Researcher: The target is the UPF0102 protein HNP73_003230 from Alphaproteobacteria: MFTAQNFQSGIAAEELAARSYRMGGGEIRAMRWRCPEGELDMVVDLPDEIVFVEVKARRHHDPGAVTERQWARIGAAATRYLAEQTDGSRPCRFDLALVDRFGRLERIENARAFDGW

The starting design is a 74-residue minibinder: NIPDLIQLILSLIKILIKSINQLQEAINSKPGGEESARRKRRRIRRLTRFIKFLIKYIGPHIEALIERIKEANQ

Modelled complex:
Amino acid sequence: MFTAQNFQSGIAAEELAARSYRMGGGEIRAMRWRCPEGELDMVVDLPDEIVFVEVKARRHHDPGAVTERQWARIGAAATRYLAEQTDGSRPCRFDLALVDRFGRLERIENARAFDGW
Amino acid sequence: NIPDLIQLILSLIKILIKSINQLQEAINSKPGGEESARRKRRRIRRLTRFIKFLIKYIGPHIEALIERIKEANQ
């Protein structure tokens, strides 16, 4: 059964994004990782870098789905993740995964740099 | 608590030191061609941005540690 509700739920969108990153050769390191600074929807280990993925279940033409305040919280959470869960030697990037009501996924790689905080 | 905050700050400082070393290595690398040169410039830019962010992020944690030590000694 398809409904917009199924793909607009955070869990369904996150599962779809996780599959996409796995198909691209990524290994999911964490889902919904929480710390005092915020929450990381998904952390992906690629051969060359760690990818922090924010997942939004929205219409695909909304490139401003993540606010500046939310990016700042994601950046702080990512930095704590690097400090606590890694040796800190690997480069990282921030991606935005947009899932529309029909389950179509758009990945925006390097959606944010640390200097935009 | 204070021990956890100290551990976090030390881990962040380790990452900062590693990032500075990686930046030095990237600056000193010799690209083999134009695509390699573009990758070098991107890596230097990303490392520089990350180092700046780390410095900005660590500061408030050090301030918080100092404040908690002062409170514990009252």
């Amino acid at each position: 059964m398809f409904t917009a509700q199924n793909f607009q739920s955070g869990i369904a969108a996150e599962e779809l994004a996780a599959r996409s990153y796995r198909m691209g050769g990524g290994e999911i390191r964490a889902m919904r990782w929480r710390c005092p600074e915020g929450e990381l929807d998904m952390v992906v280990d690629l051969p060359d870098e760690i990818v922090f993925v924010e997942v939004k279940a929205r219409r695909h033409h909304d490139p401003g789905a993540v606010t500046e305040r939310q990016w700042a919280r994601i950046g702080a959470a990512a930095t704590r993740y690097l400090a606590e869960q890694t040796d800190g030697s690997r480069p990282c990037r921030f991606d935005l995964a947009l899932v529309d009501r029909f389950g179509r996924l758009e990945r925006i790689e390097n959606a944010r740099a640390f200097d935009g905080w | 608590n204070i021990p956890d905050l100290i551990q976090l700050i030390l881990s962040l400082i380790k990452i900062l030191i590693k990032s500075i070393n990686q930046l030095q290595e990237a600056i000193n690398s010799k690209p083999g061609g134009e695509e390699s040169a573009r990758r070098k410039r991107r890596r230097i830019r990303r490392l520089t941005r990350f180092i700046k962010f780390l410095i900005k992020y660590i500061g408030p944690h050090i301030e918080a540690l100092i404040e908690r030590i002062k409170e514990a000694n009252q």

Where do they meet?

Modeller: Along a target helix, around A76 to E84, and nearby loops. The binder's first helix lays L8, S11, L12 and I15 against target R80, L82, A83 and G88. Its second brings F50, F53 and Y57 to target T79, E37 and the tail, F114 to W117. All structures and binding effects here are computed, not measured.

Researcher: Is binding preserved in the L12->I + R43->K + L54->A mutant?

Modeller: Yes, essentially preserved in the prediction, so the starting design remains the current lead. Binder K43 rests on target P91, which arginine only grazed. But I12 gives up leucine's contact with target A83, and A54 loses a faint touch on T79. Small gains and losses may cancel.

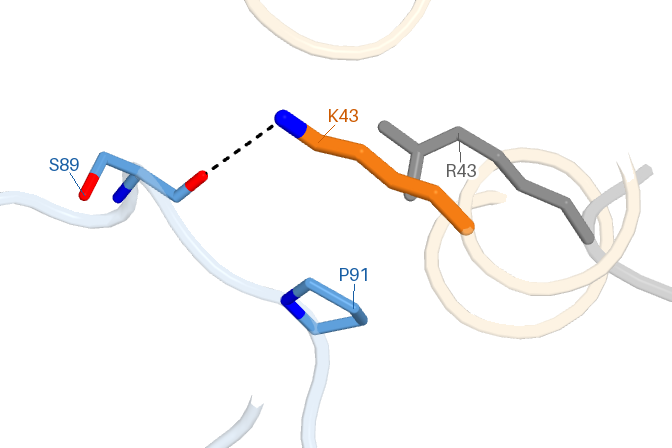
R43->K near target S89 and P91, with the old side chain gray, the new one orange and target residues blue. These views use one predicted model apiece and draw its polar contacts as dashes; the description keeps to bonds found in a majority of the models.

Researcher: Categorise L8->I + R46->E + F50->Y: affinity-enhancing, affinity-reducing or affinity-neutral.

Modeller: Affinity-enhancing, as modelled, and it becomes the current lead. The binder shifts, with I8 moving from target R80 to E84 and position 46 losing its salt bridge to target E49. Where phenylalanine lay against target L82 and F114, Y50 hydrogen-bonds to T79 and leans on W117. That bond plausibly helps, though this mutant cannot separate the edits.

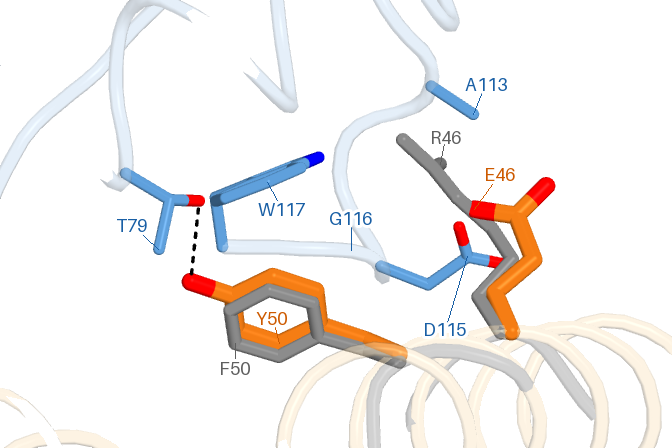
F50->Y and R46->E near target T79, D115 and W117, with the old binder laid onto the new pose.

Researcher: Would L12->F + R42->Q + Y50->F tighten or loosen the grip?

Modeller: Loosen it greatly, by prediction, with no reliable placement left. Binder R42 had no steady contact, but Y50 loses the hydroxyl that bonded to target T79, and F12 puts a bulky ring where leucine met A83. Either could hurt.

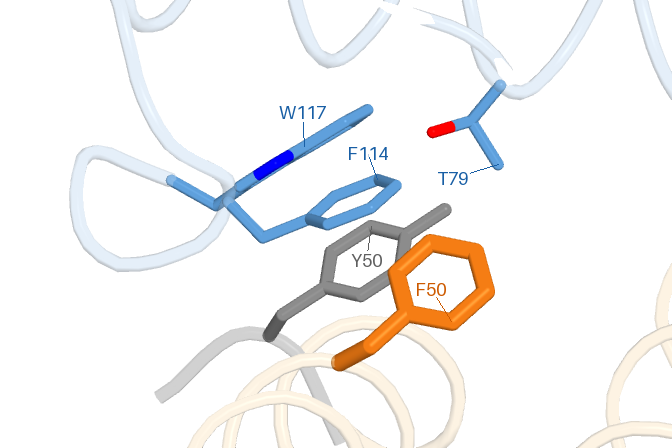
Y50->F near target T79, F114 and W117.

Researcher: Does Y50->F alone leave binding unchanged?

Modeller: No, predicted binding drops sharply, and the binder's position becomes uncertain. Only the hydroxyl is removed, which suggests that its bond to target T79 anchors this arrangement.

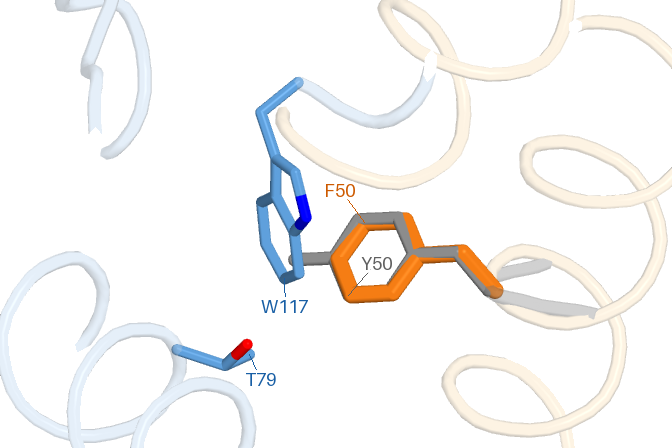
Y50->F near target T79 and W117, with the mutant laid onto the earlier pose.

Researcher: Is binding preserved with I15->N?

Modeller: No, it's expected to be greatly reduced, and no dependable complex emerges. Binder I15 sits against target L82 and G88. Asparagine is polar and costly to bury without hydrogen-bond partners, so this patch probably needs a hydrophobic side chain.

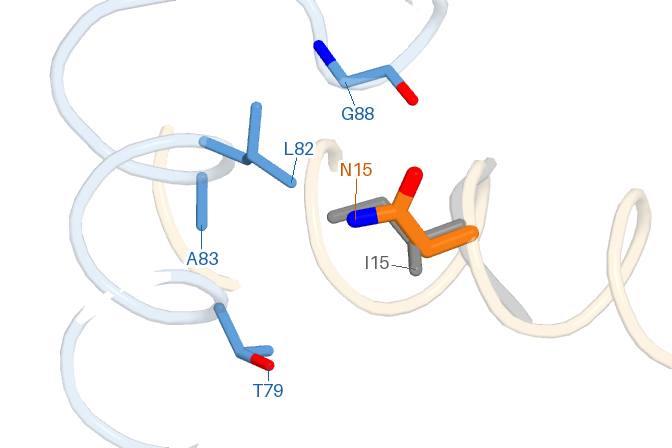
I15->N near target L82, A83 and G88, overlaid on the earlier pose.

Researcher: How would you categorise I8->L + R42->K + E46->Q?

Modeller: Strongly affinity-reducing in the prediction, with the docking left unresolved. Binder I8 lay against target E84, E46 just skimmed the tail, and R42 had no lasting partner. These are mild substitutions, and the contacts don't explain so large a loss.

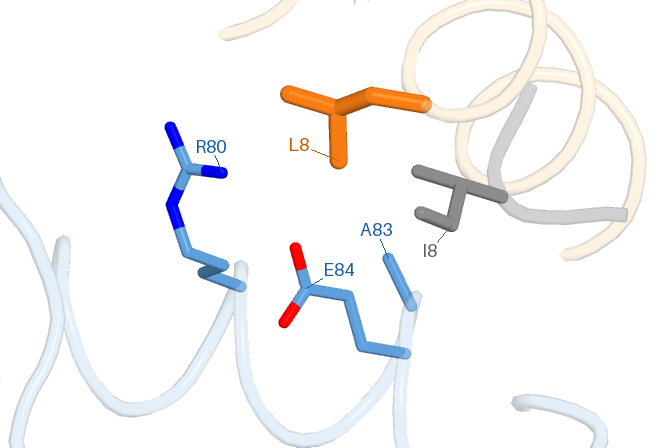
I8->L near target R80, A83 and E84.

Researcher: Would R42->E + Y50->F tighten or loosen the grip?

Modeller: Loosen it a great deal, as computed, leaving no trustworthy pose. Removing the binder's hydroxyl beside target T79 was already enough for that, so we learn little about reversing the charge at binder position 42.

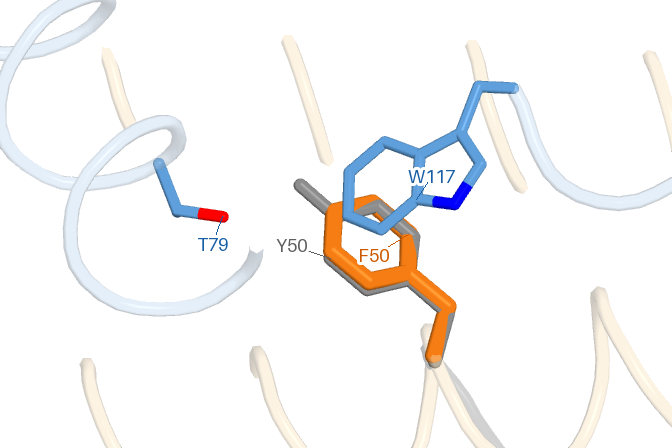
Y50->F beside target T79 and W117, overlaid on the earlier pose.

Researcher: Does L12->A + Y57->F leave binding unchanged?

Modeller: No, predicted binding goes up, making this the current lead. Binder F57 gives up tyrosine's hydrogen bonds to target E37 and R80 and lies against R80 and A83, while A12 only brushes A83. Binder Q7 and S11 gain hydrogen bonds to the backbone of target T86, and K14 to that of D87. The smaller side chains may let the first helix settle against that loop, though neither edit is isolated.

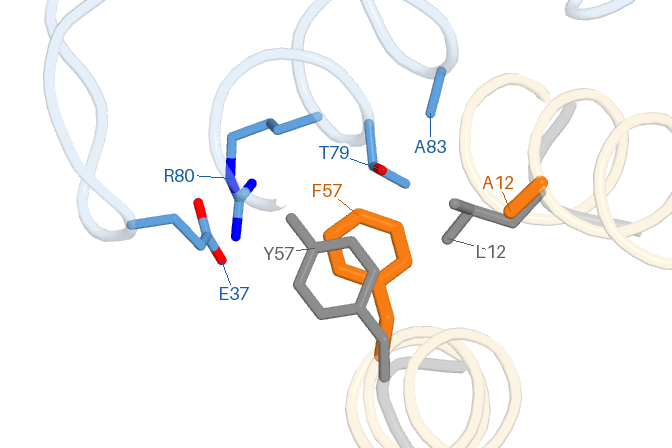
Y57->F and L12->A near target E37, T79, R80 and A83.

Researcher: Is binding preserved in K14->F + I15->W + H61->S?

Modeller: No, the modelled loss is large, with no clear binding arrangement. Phenylalanine cannot replace binder K14's hydrogen bond to the target D87 backbone, and tryptophan may overfill I15's place against L82 and G88. Binder H61 only grazed target R80, so it seems a less likely cause.

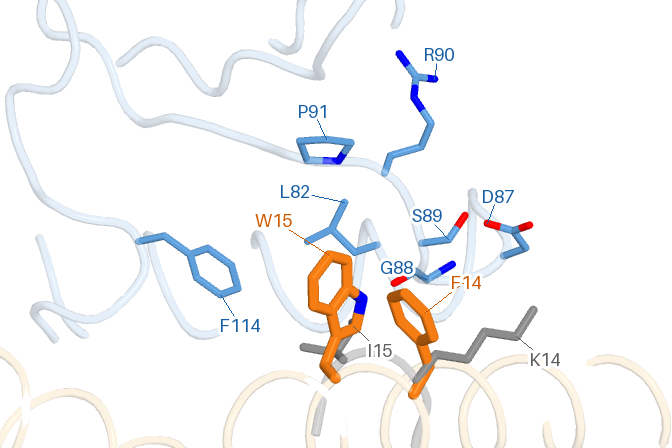
I15->W and K14->F near target L82, D87 and G88, overlaid on the earlier pose.

Researcher: Which category fits S11->Q + F53->M?

Modeller: Affinity-reducing, by a wide predicted margin, and the placement is unreliable. Binder S11 hydrogen-bonded to the backbone of target A83 and T86, where glutamine may be too long. Methionine also removes the flat ring that binder F53 laid over target A76 and T79. Both are suspects.

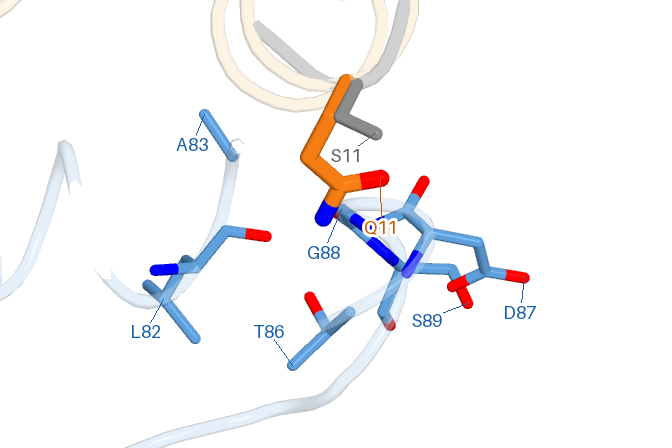
S11->Q near target A83, T86 and D87, overlaid on the earlier pose.

Researcher: Would S11->N + E46->F + R49->G tighten or loosen the grip?

Modeller: Loosen it severely in the prediction, which finds no convincing fit. F46 removes a binder negative charge near target D115, but adds bulk beside G116. Asparagine may disrupt S11's close bonds to the target backbone. Binder R49 hardly reached target W117, yet glycine there could weaken the helix.

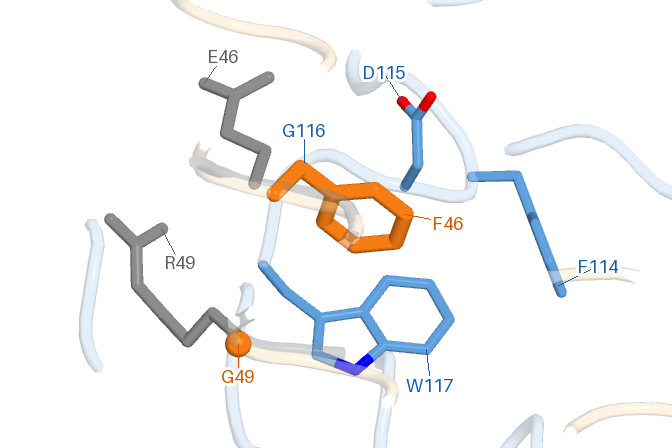
E46->F and R49->G near target D115, G116 and W117, overlaid on the earlier pose.

Researcher: Does Y50->F + L54->F + F57->G leave binding unchanged?

Modeller: No, computed binding falls steeply, and the complex is poorly defined. Besides losing the bond to target T79, the binder loses the ring that covered R80 and A83. Any effect of enlarging binder L54, which just reached T79, is masked.

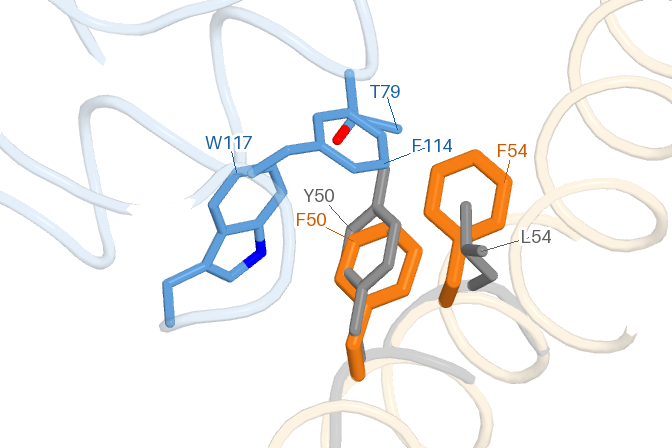
Y50->F and L54->F near target T79, F114 and W117, overlaid on the earlier pose.

Researcher: Is binding preserved with S11->R + F53->L?

Modeller: No, it's predicted to be far weaker, again without a settled position. Arginine is much longer than the serine tucked beside target A83 and T86, and leucine offers no aromatic face to A76 and T79. Every replacement of binder S11 so far is larger and comes with a loss, but always alongside other edits.

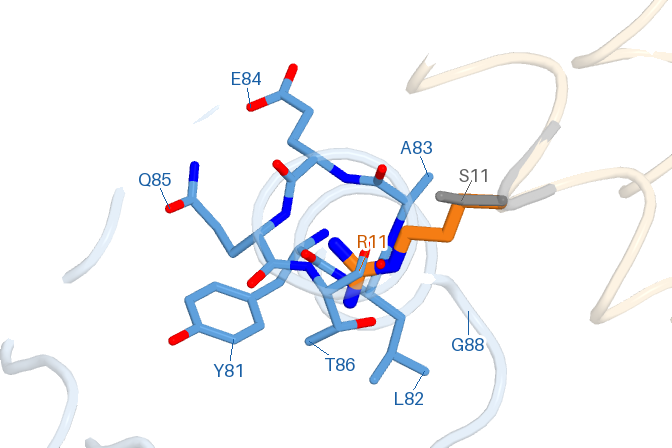
S11->R near target A83, T86 and G88, overlaid on the earlier pose.

Researcher: Categorise A12->L + E34->N + E46->Q.

Modeller: Strongly affinity-enhancing, as predicted, and this is now the current lead. Binder L12 restores full contact with target A83. Q46 stays against target G116 but drops the negative charge near D115, probably easing repulsion, and binder Y50 now reaches D115 too. Binder position 34 has no steady contact before or after. The credit can't be divided, and E46->Q also appeared in a mutant that fared badly, so context seems to matter.

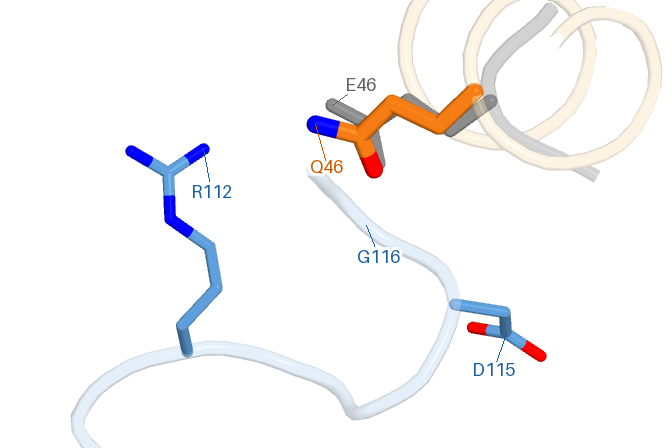
E46->Q near target R112, D115 and G116.

Researcher: Would K14->A + Y50->F + F57->Y tighten or loosen the grip?

Modeller: The expectation is a much looser grip, with no credible docking. Binder K14 only skimmed target D87 and G88, and an earlier lead accommodated Y57. Losing the Y50 hydroxyl at target T79 is the likeliest cause.

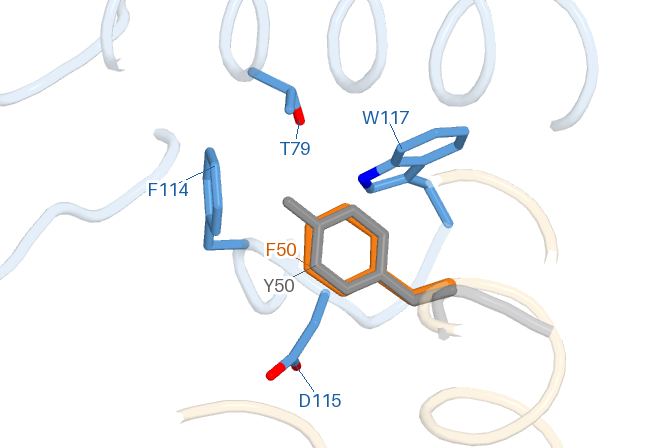
Y50->F near target T79, F114, D115 and W117, overlaid on the earlier pose.

Researcher: Does Q22->K + R49->A + F53->H leave binding unchanged?

Modeller: No, modelled binding goes far down, and the binder shifts. H53 hydrogen-bonds to target T79 but leaves A76, A49 meets D115, and K22 just brushes S89. Meanwhile binder S11 loses its bond to the target D87 backbone, and binder R43 its salt bridge to D115. The new contacts apparently don't compensate, though no single edit can be blamed.

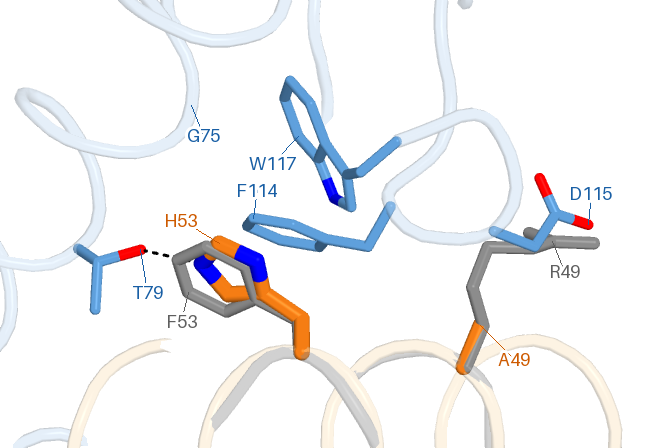
F53->H and R49->A near target T79, D115 and W117, with the old binder laid onto the new pose.

Researcher: Is binding preserved in Y50->L + H61->Q?

Modeller: No, it's greatly reduced in the prediction, and the pose is indeterminate. Leucine lacks both the hydroxyl for target T79 and the ring that met F114, D115 and W117. That probably outweighs changing binder H61, with its slight touch on target R80.

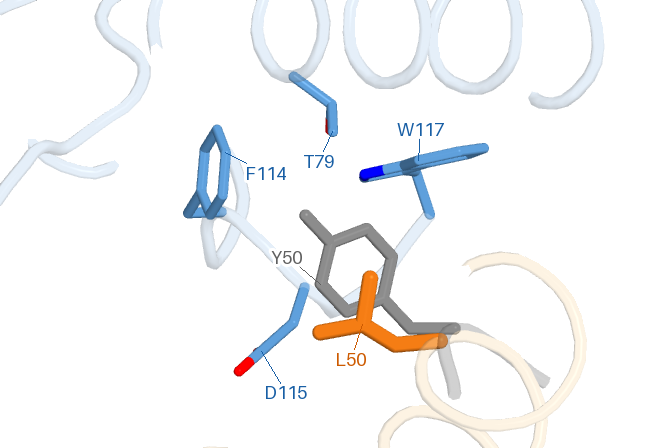
Y50->L near target T79, F114, D115 and W117, overlaid on the earlier pose.

Researcher: How would you categorise Y50->F alone, on the current lead?

Modeller: Heavily affinity-reducing, as computed. The binder moves, and F50 lies against target L82, as it did in the starting design, instead of T79 and the tail. Even on this lead, the hydroxyl appears to hold the ring in place.

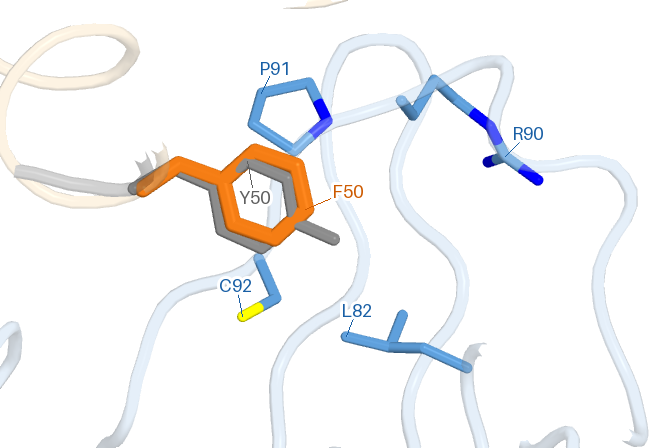
Y50->F near target L82, R90 and P91, with the old binder laid onto the new pose.

Researcher: Would F53->W tighten or loosen the grip?

Modeller: Tighten it, by prediction, and the edit is kept. Binder W53 meets the same target residues as phenylalanine: A76, T79 and W117. Its broader ring probably covers them more fully, and as the only edit it earns the credit.

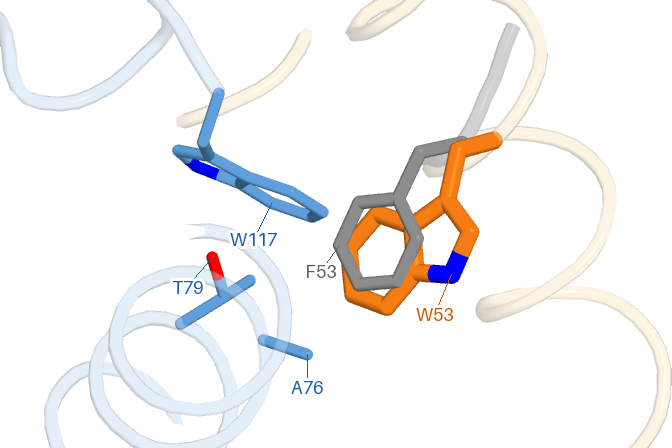
F53->W near target A76, T79 and W117.

Researcher: Which design comes out best overall?

Modeller: That one, with a confidently modelled interface and far better predicted binding than the start. It carries L8->I + E34->N + R46->Q + F50->Y + F53->W + Y57->F: NIPDLIQIILSLIKILIKSINQLQEAINSKPGGNESARRKRRRIRQLTRYIKWLIKFIGPHIEALIERIKEANQ

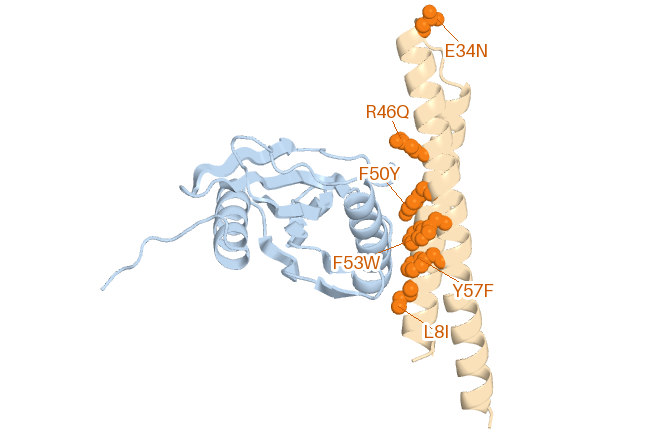
The final complex, with the target pale blue, the binder pale orange and side chains that differ from the start as orange spheres.

Researcher: So what does this target want from a binder?

Modeller: The predictions favor an aromatic face on the binder's second helix. Y50 bonds to target T79 and lies against the tail, W53 spans A76, T79 and W117, and F57 meets E37 and R80. On the first helix, they favor hydrophobic I15 against target L82 and G88, with I8 and L12 at A83 and a small S11 reaching the loop backbone. Around the edge, binder K14 and R43 form salt bridges with target D87 and D115, and neutral Q46 sits by G116.

Single edits most clearly support tyrosine at binder position 50, tryptophan at 53 and isoleucine over asparagine at 15, so avoid removing that hydroxyl or making 15 polar. With less certainty, because the edits came in groups, the predictions disfavor enlarging 11, putting bulky rings at 12 or 15, shrinking 53 and placing a negative charge near target D115.